The surface this nanobody covers is made mostly of two beta strands, together with nearby loop residues and a small part of a helix. It belongs to the sulfur carrier subunit of molybdopterin synthase from a Euryarchaeota archaeon.

The target sequence is: MAEQNARVSVSVVAFGPLKDEIAQNQIVILDNNSTIEHLIRILKIEKWLDQGLTVALNGNRCELSSMLEDGDEVALLPPVSGG

The nanobody starts as: QVQLQESGGGLVQAGGSLRLSCAASGGTSSIEYLAWFRQAPGKAREFAAGILVSRPLTDYEDSVKGRFTISRDNAKNTMYLQMNSLKPEDTAVYYCAATLKGPVIVAGVEESYAYWGKGTQVTVSS

This is the structural model for those sequences.
């Protein structure tokens, strides 16, 4: 039986100047089938994509289309030259 | 409608401990995530700790990690915040907050929380 009521809970860690816009550590609860791109839009940080934001999913760089699973850890890494 | 009632606040010396309770009543089956926020004098209200209802997934603001422990008693619909090694900087009004199932929840964002308690004062003297 598919767990249609199950939602995904992901841990988000924000680095650098992102900490001025969102909490440094927080949990986000999303519908299943959510992607990294959905997470970024929910956090209202999509402007950082144009500025070179790097996203690590469970310690590995990932694509925006990457699917989120329950318990995933997402690190949001702005470019080093940006303050 | 969900109703949240905090208790356990008070005056305590630095280095001491307090345990806060948040009793939930009403339509509590709709709650997905529970959190404590705190508001220090002259500052914005901010996330301190949170816990997922369906399983023991917890999160803590960095300044309280290792000192505060959030827990929940499912049978009593009650959330607890054990606060150890208290510092004067922990002085604040502590609020219990709850989300509903359905909407996206961003645990550190007040807009995610549909229900709020009235708050309980914690004062830590040096």
């Amino acid at each position: 039986m598919a767990e249609q009521n199950a939602r995904v809970s992901v841990s988000v860690v924000a680095f650098g100047p992102l900490k001025d816009e969102i909490a440094q550590n927080q949990i986000v609860i999303l519908d299943n089938n959510s992607t990294i791109e959905h997470l970024i839009r929910i956090l209202k940080i999509e402007k950082w994509l144009d500025q070179g934001l790097t996203v690590a999913l469970n310690g590995n760089r990932c694509e925006l289309s990457s699917m989120l699973e329950d318990g995933d850890e997402v690190a949001l890494l702005p470019p080093v030259s940006g303050g | 409608q969900v109703q949240l009632q905090e208790s356990g606040g008070g005056l305590v010396q630095a280095g001491g401990s307090l345990r806060l309770s948040c009793a939930a009543s009403g339509g509590t089956s709709s709650i997905e995530y529970l959190a404590w926020f705190r508001q220090a004098p002259g500052k914005a209200r901010e996330f301190a700790a949170g816990i997922l209802v369906s399983r023991p997934l917890t999160d803590y603001e960095d300044s309280v990690k290792g000192r505060f422990t959030i827990s929940r008693d499912n049978a009593k619909n009650t959330m607890y915040l054990q606060m150890n090694s208290l510092k004067p900087e922990d002085t604040a009004v502590y609020y219990c907050a709850a989300t509903l199932k359905g909407p996206v929840i961003v645990a550190g964002v007040e807009e995610s929380y549909a229900y709020w308690g009235k708050g309980t004062q914690v004062t830590v003297s040096s």

Every structure and outcome here is a prediction, with no measurement of binding behind it. Each mutant carries one edit to the best design so far and is compared with that design. Residues are numbered sequentially along each chain, not by an antibody scheme.

What happens with glutamine in place of Arg55, in the binder's CDR2 loop?

The mutant ranks far better and becomes the best design so far. The starting nanobody cannot be placed reliably on the target, so Arg55 has no contacts to compare. Gln55 rests against the target's Asn5 and Arg7 and hydrogen bonds to the backbone of Ala6 and Arg7. A neutral amide may suit this spot because it can pair with exposed backbone without bringing another positive charge near Arg7.

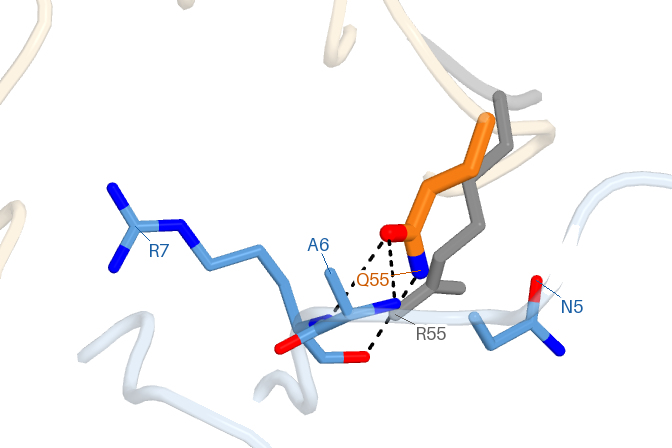
Glutamine (orange) in place of Arg55 (gray), with target residues Asn5, Ala6 and Arg7 (blue) and the old binder laid onto the new pose. Each close-up shows one of several predicted models, with close polar atoms joined by dashes; the description keeps to bonds found in a majority of the models.

How does the design fare with phenylalanine in place of Leu57, also in CDR2?

It is expected to be a far weaker binder, so leucine stays. Leu57 lies along the target strand formed by Arg7, Val8 and Ser9, whereas the mutant has no dependable binding position. Both side chains are hydrophobic, which suggests that the trouble is shape: a broad, rigid ring may not fit where the branched leucine does.

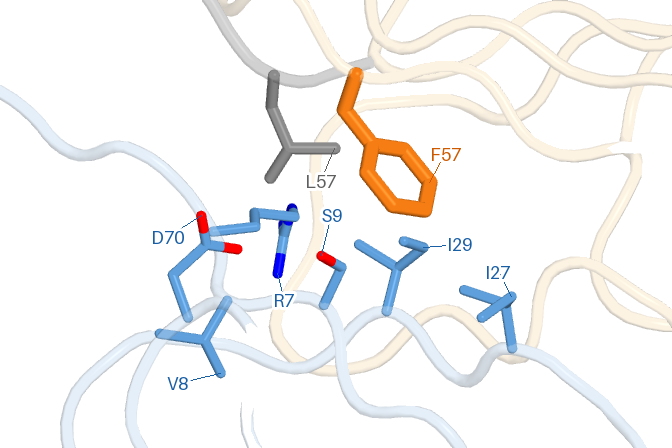
Phenylalanine in place of Leu57, with target residues Arg7, Val8, Ser9, Ile27, Ile29 and Asp70.

What does tryptophan in place of Val104 do in CDR3?

This edit is predicted to be advantageous and is carried forward. Val104 touches the target's Leu30 and the helix residue Ile42, while Trp104 touches only Ile42. The large indole ring may cover that hydrophobic side chain more fully, although the contacts alone do not explain the gain.

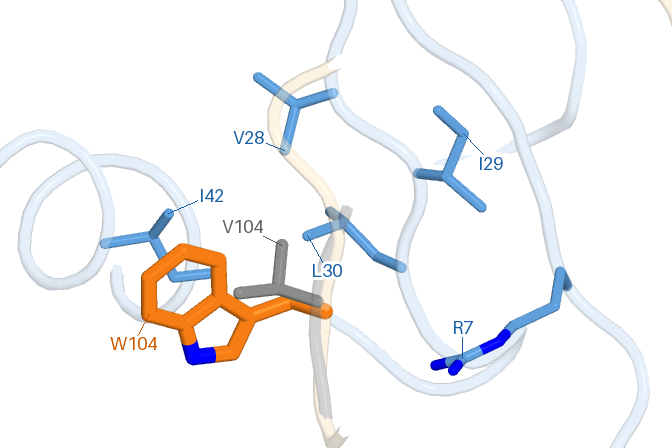
Tryptophan in place of Val104, with target residues Arg7, Val28, Ile29, Leu30 and Ile42.

In CDR1, what comes of phenylalanine in place of Tyr33?

The mutant is far inferior by the score, and tyrosine is kept. Either ring sits against the target's Ile29, so the contacts leave this large drop unexplained. The only chemical difference is the tyrosine hydroxyl, which might help to hold the binder's own loops or interact with water.

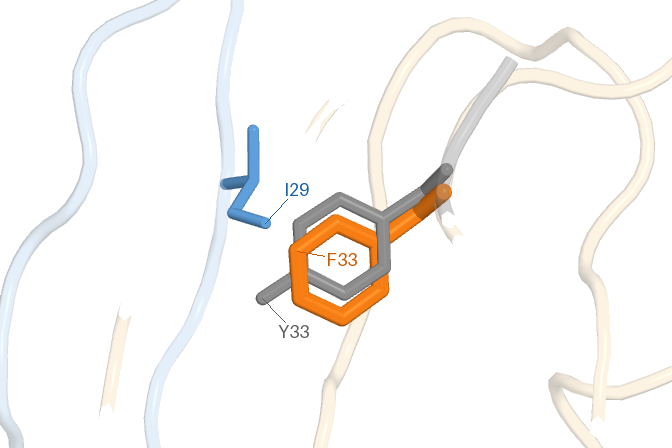
Phenylalanine in place of Tyr33, with the target's Ile29.

What is the effect of serine in place of Ala107, in CDR3?

It ranks far worse and is dropped. The backbone of Ala107 hydrogen bonds to the backbone of the target's Ile27, much as neighboring strands pair in a sheet, and the alanine also nestles against that residue. With serine, the binder's placement becomes uncertain. A plausible reason is that a hydroxyl is costly to bury beside a hydrophobic side chain unless it finds a partner.

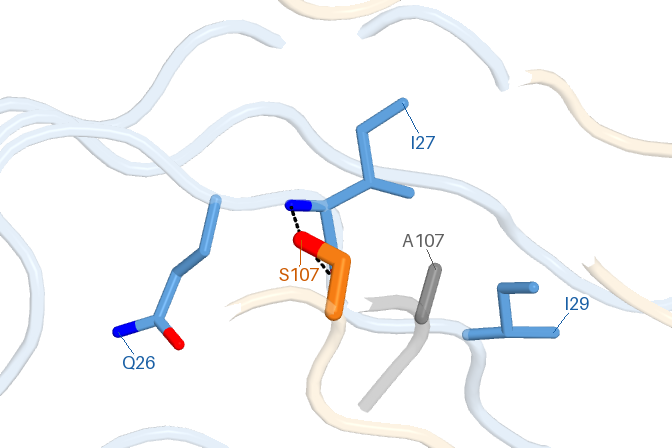
Serine in place of Ala107, with target residues Gln26, Ile27 and Ile29.

How does alanine in place of Leu52, in CDR2, turn out?

The edit is predicted to be severely damaging, and Leu52 remains. Leucine leans on the target's Arg7, whose long side chain offers a surface for packing as well as a charge. The alanine mutant yields no trustworthy arrangement of the complex, perhaps because a methyl group is too short to support the arginine.

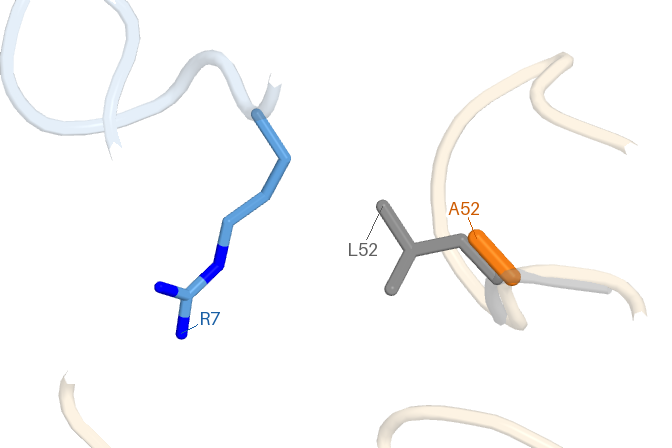
Alanine in place of Leu52, with the target's Arg7.

What if CDR2 carries threonine in place of Asp59?

A much weaker binder is expected, so aspartate is retained. Both residues hydrogen bond to the target's Ser9 and touch its Ile27, and the contacts therefore do not account for the loss. The charge or geometry of the carboxylate may matter in a way that a hydroxyl cannot reproduce.

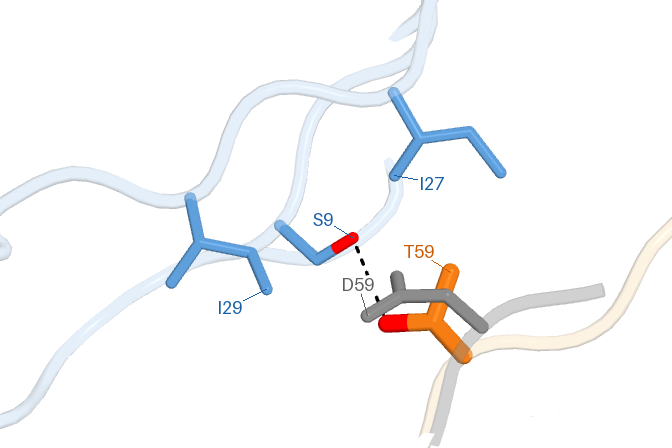
Threonine in place of Asp59, with target residues Ser9, Ile27 and Ile29.

Where does a mutant with asparagine in place of Gly108, in CDR3, rank?

It ranks far better and takes over as the best design so far. Gly108 makes no lasting contact with the target. Asn108 hydrogen bonds to the backbone of the target's Asn25 and Ile27 and lies against Gln26 and Ile27. An amide can both donate and accept hydrogen bonds, so it probably extends the pairing along this strand. That gain appears to outweigh a lost contact between the binder's Val106 and the target's Val28.

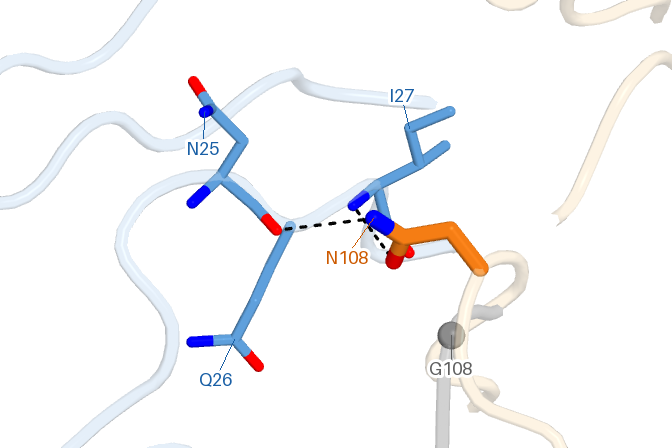
Asparagine in place of Gly108, with target residues Asn25, Gln26 and Ile27.

What about asparagine in place of Val106, in the same loop?

This mutant is inferior by the score, and valine stays. Val106 presses against the target's Gln26, and Asn106 trades that packing for a hydrogen bond to the same residue. The new bond may gain little because both amides can already bond to water. Valine also favors an extended backbone, which could help CDR3 line up with the target strand.

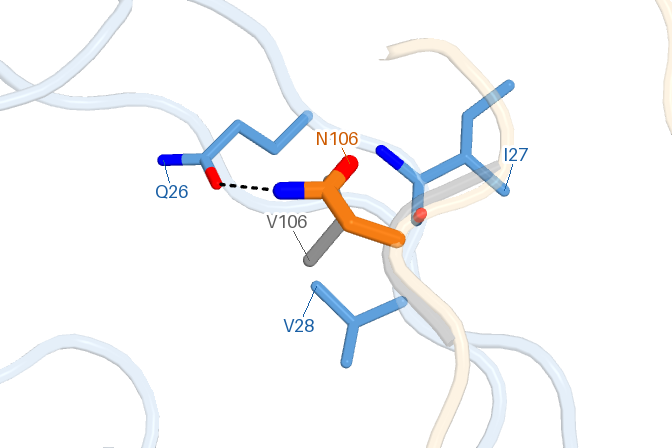
Asparagine in place of Val106, with target residues Gln26, Ile27 and Val28.

What follows from aspartate in place of Glu32, in CDR1?

The edit is predicted to be tolerated, with the ranking about unchanged, and it is not adopted. Either acid forms a salt bridge with the target's Arg7, so the length of the side chain seems to matter little. The mutant does lose a hydrogen bond from the backbone of the binder's Pro103 to Arg7, with no clear net cost.

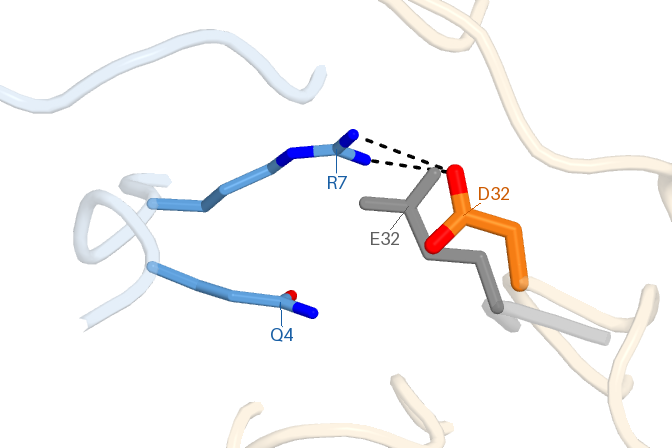
Aspartate in place of Glu32, with target residues Gln4 and Arg7.

How does glutamine in place of Leu57 compare with the best design so far?

It ranks worse, leaving leucine in CDR2. At this stage Leu57 touches the target's Arg7, Val8, Ser9 and Asp70. Gln57 keeps Ser9 and Asp70 and adds a hydrogen bond to Asp70, but lets go of Arg7 and Val8. Nearby, the binder's Gln55 picks up contact with the target's Asn5 and a hydrogen bond to the backbone of Ala6. These additions apparently fail to repay the lost packing along the strand.

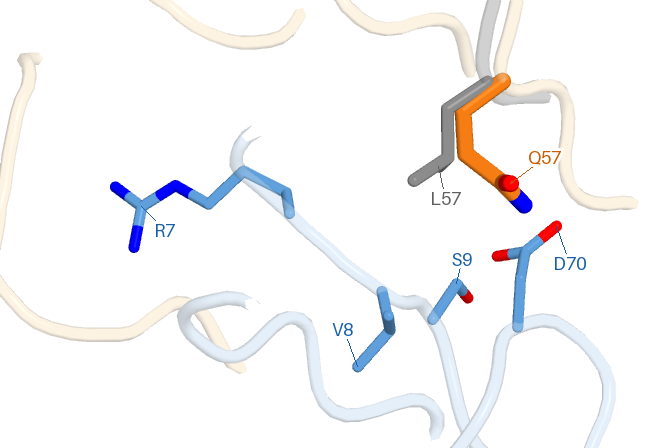
Glutamine in place of Leu57, with target residues Arg7, Val8, Ser9 and Asp70.

What does phenylalanine in place of Leu52 mean for the design?

The mutant is expected to be a weaker binder and is set aside. Phe52 keeps leucine's contact with the target's Arg7 and also reaches Ile29, which the binder's Ala107 now touches too. However, the binder's Leu57 comes away from the target's Val8. The ring may shift the surrounding fit, and the earlier alanine result adds to the impression that leucine is about the size this position needs.

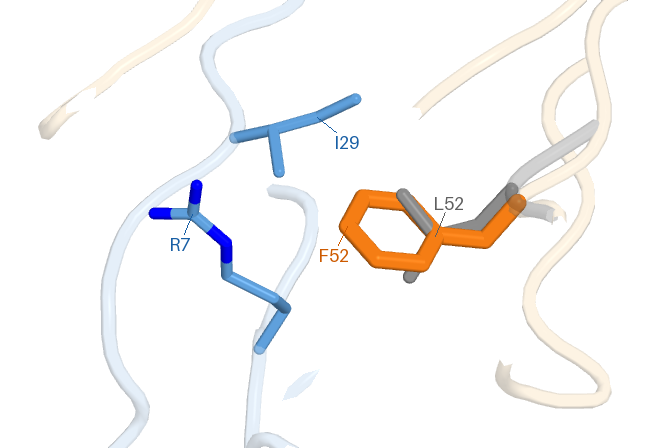
Phenylalanine in place of Leu52, with target residues Arg7 and Ile29.

With Trp104 and Asn108 now in the binder, how does phenylalanine in place of Leu57 fare?

Once again it ranks far worse, and leucine is kept. Where Leu57 spans the target's Arg7, Val8, Ser9 and Asp70, Phe57 holds no consistent contact at all. The same result in two backgrounds suggests a local mismatch in CDR2 that the CDR3 edits do not relieve.

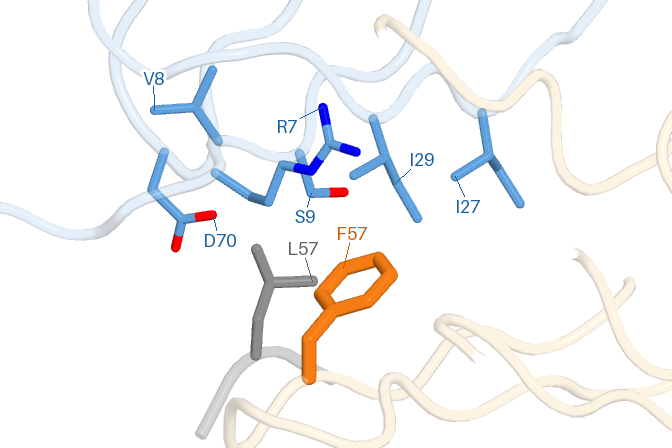
Phenylalanine in place of Leu57, shown with the target's Arg7, Val8, Ser9, Ile27, Ile29 and Asp70.

What happens when CDR3 has arginine in place of Ile105?

The edit is predicted to be highly damaging and is not kept. Ile105 forms a backbone-to-backbone hydrogen bond with the target's Ile29 and rests against it. Arg105 preserves both interactions but brings its positive charge close to the target's Arg7. Repulsion is a likely cause, especially since so much of the binder gathers around that arginine.

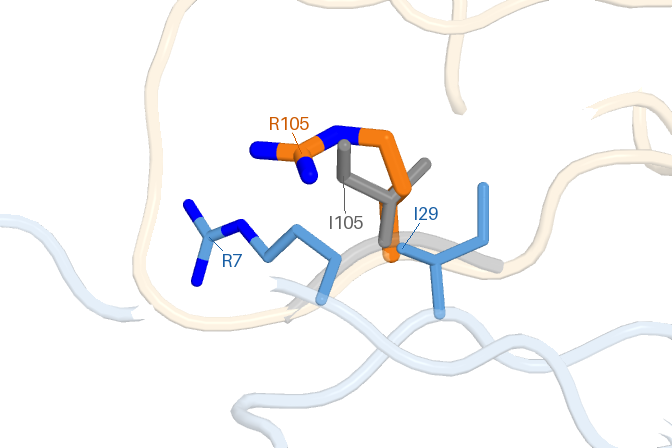
Arginine in place of Ile105, with target residues Arg7 and Ile29.

What is the result of arginine in place of Gln55, which restores the starting residue in CDR2?

By the score the mutant is inferior, so Gln55 stays. Glutamine here lies against the target's Ala6 and Arg7 and hydrogen bonds to the Arg7 backbone. Arg55 keeps that bond and gains a salt bridge with the target's Asp70, but loses the packing. Arginine can thus be accommodated in this background, yet the close fit of the neutral residue seems to be worth more than the new charge pair.

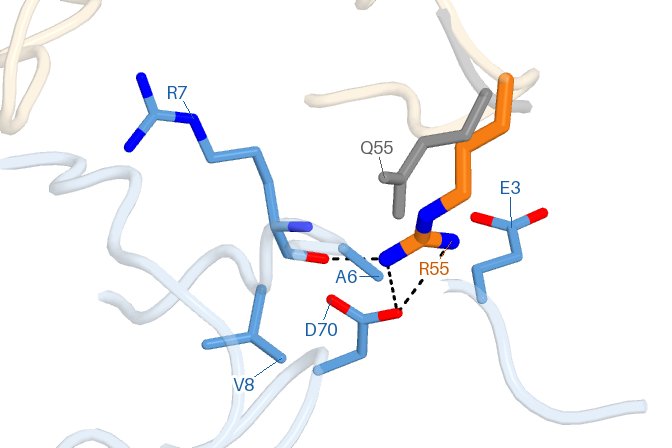
Arginine in place of Gln55, with target residues Glu3, Ala6, Arg7, Val8 and Asp70.

How does the design respond to lysine in place of Tyr33, in CDR1?

It is expected to be a far weaker binder, and tyrosine remains. Tyr33 lies against the target's Ile29, while the lysine mutant finds no convincing position on the target. A flexible, charged side chain is probably a poor partner for isoleucine. Since phenylalanine also fares badly here, the loss of the ring is unlikely to be the whole explanation.

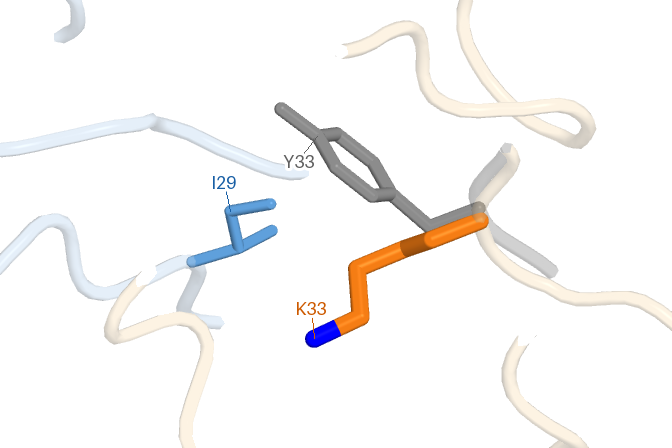
Lysine in place of Tyr33, with the target's Ile29 and the mutant laid onto the earlier design's pose.

Which design ranks best overall?

It is the nanobody with glutamine in place of Arg55, tryptophan in place of Val104 and asparagine in place of Gly108. It ranks far better than the start, and its interface is predicted with confidence.

Its sequence is: QVQLQESGGGLVQAGGSLRLSCAASGGTSSIEYLAWFRQAPGKAREFAAGILVSQPLTDYEDSVKGRFTISRDNAKNTMYLQMNSLKPEDTAVYYCAATLKGPWIVANVEESYAYWGKGTQVTVSS

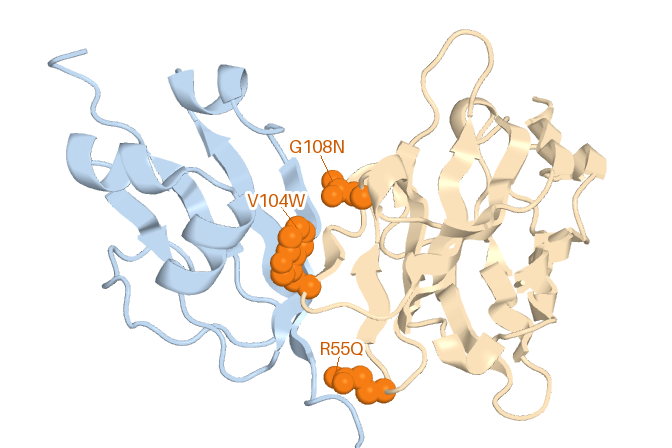
The whole final complex, with the target in pale blue, the binder in pale orange and the side chains that differ from the start as orange spheres.

What does this target want from a binder?

The predictions favor a CDR3 that runs along the target strand from Asn25 to Ile29. The binder's Ile105 and Ala107 pair with it through their backbones, and the amide of Asn108 adds hydrogen bonds to the target's backbone. Nonpolar side chains are preferred at binder positions 105 to 107, as is a large aromatic at 104, against the target's Ile42. The strand's isoleucines are also covered from outside CDR3: Ile29 by the binder's Tyr33, and Ile27 by its Asp59 and framework Phe47.

On the other strand, the predictions favor surrounding the target's Arg7. The binder does this with an acid of either length at 32, leucines at 52 and 57, a neutral amide at 55, and hydrogen bonds from the backbone of Gly102 and Pro103. Further along, its Asp59 bonds to the target's Ser9.

They disfavor positive charge at binder positions 33, 55 and 105, phenylalanine at 52 or 57, alanine at 52, and polar replacements at 57, 106 and 107. Tyr33 and Asp59 are best left alone, since even substitutes that keep their contacts rank far worse. An extra hydrogen bond or salt bridge is not favored here when the side chain gives up its packing to make it.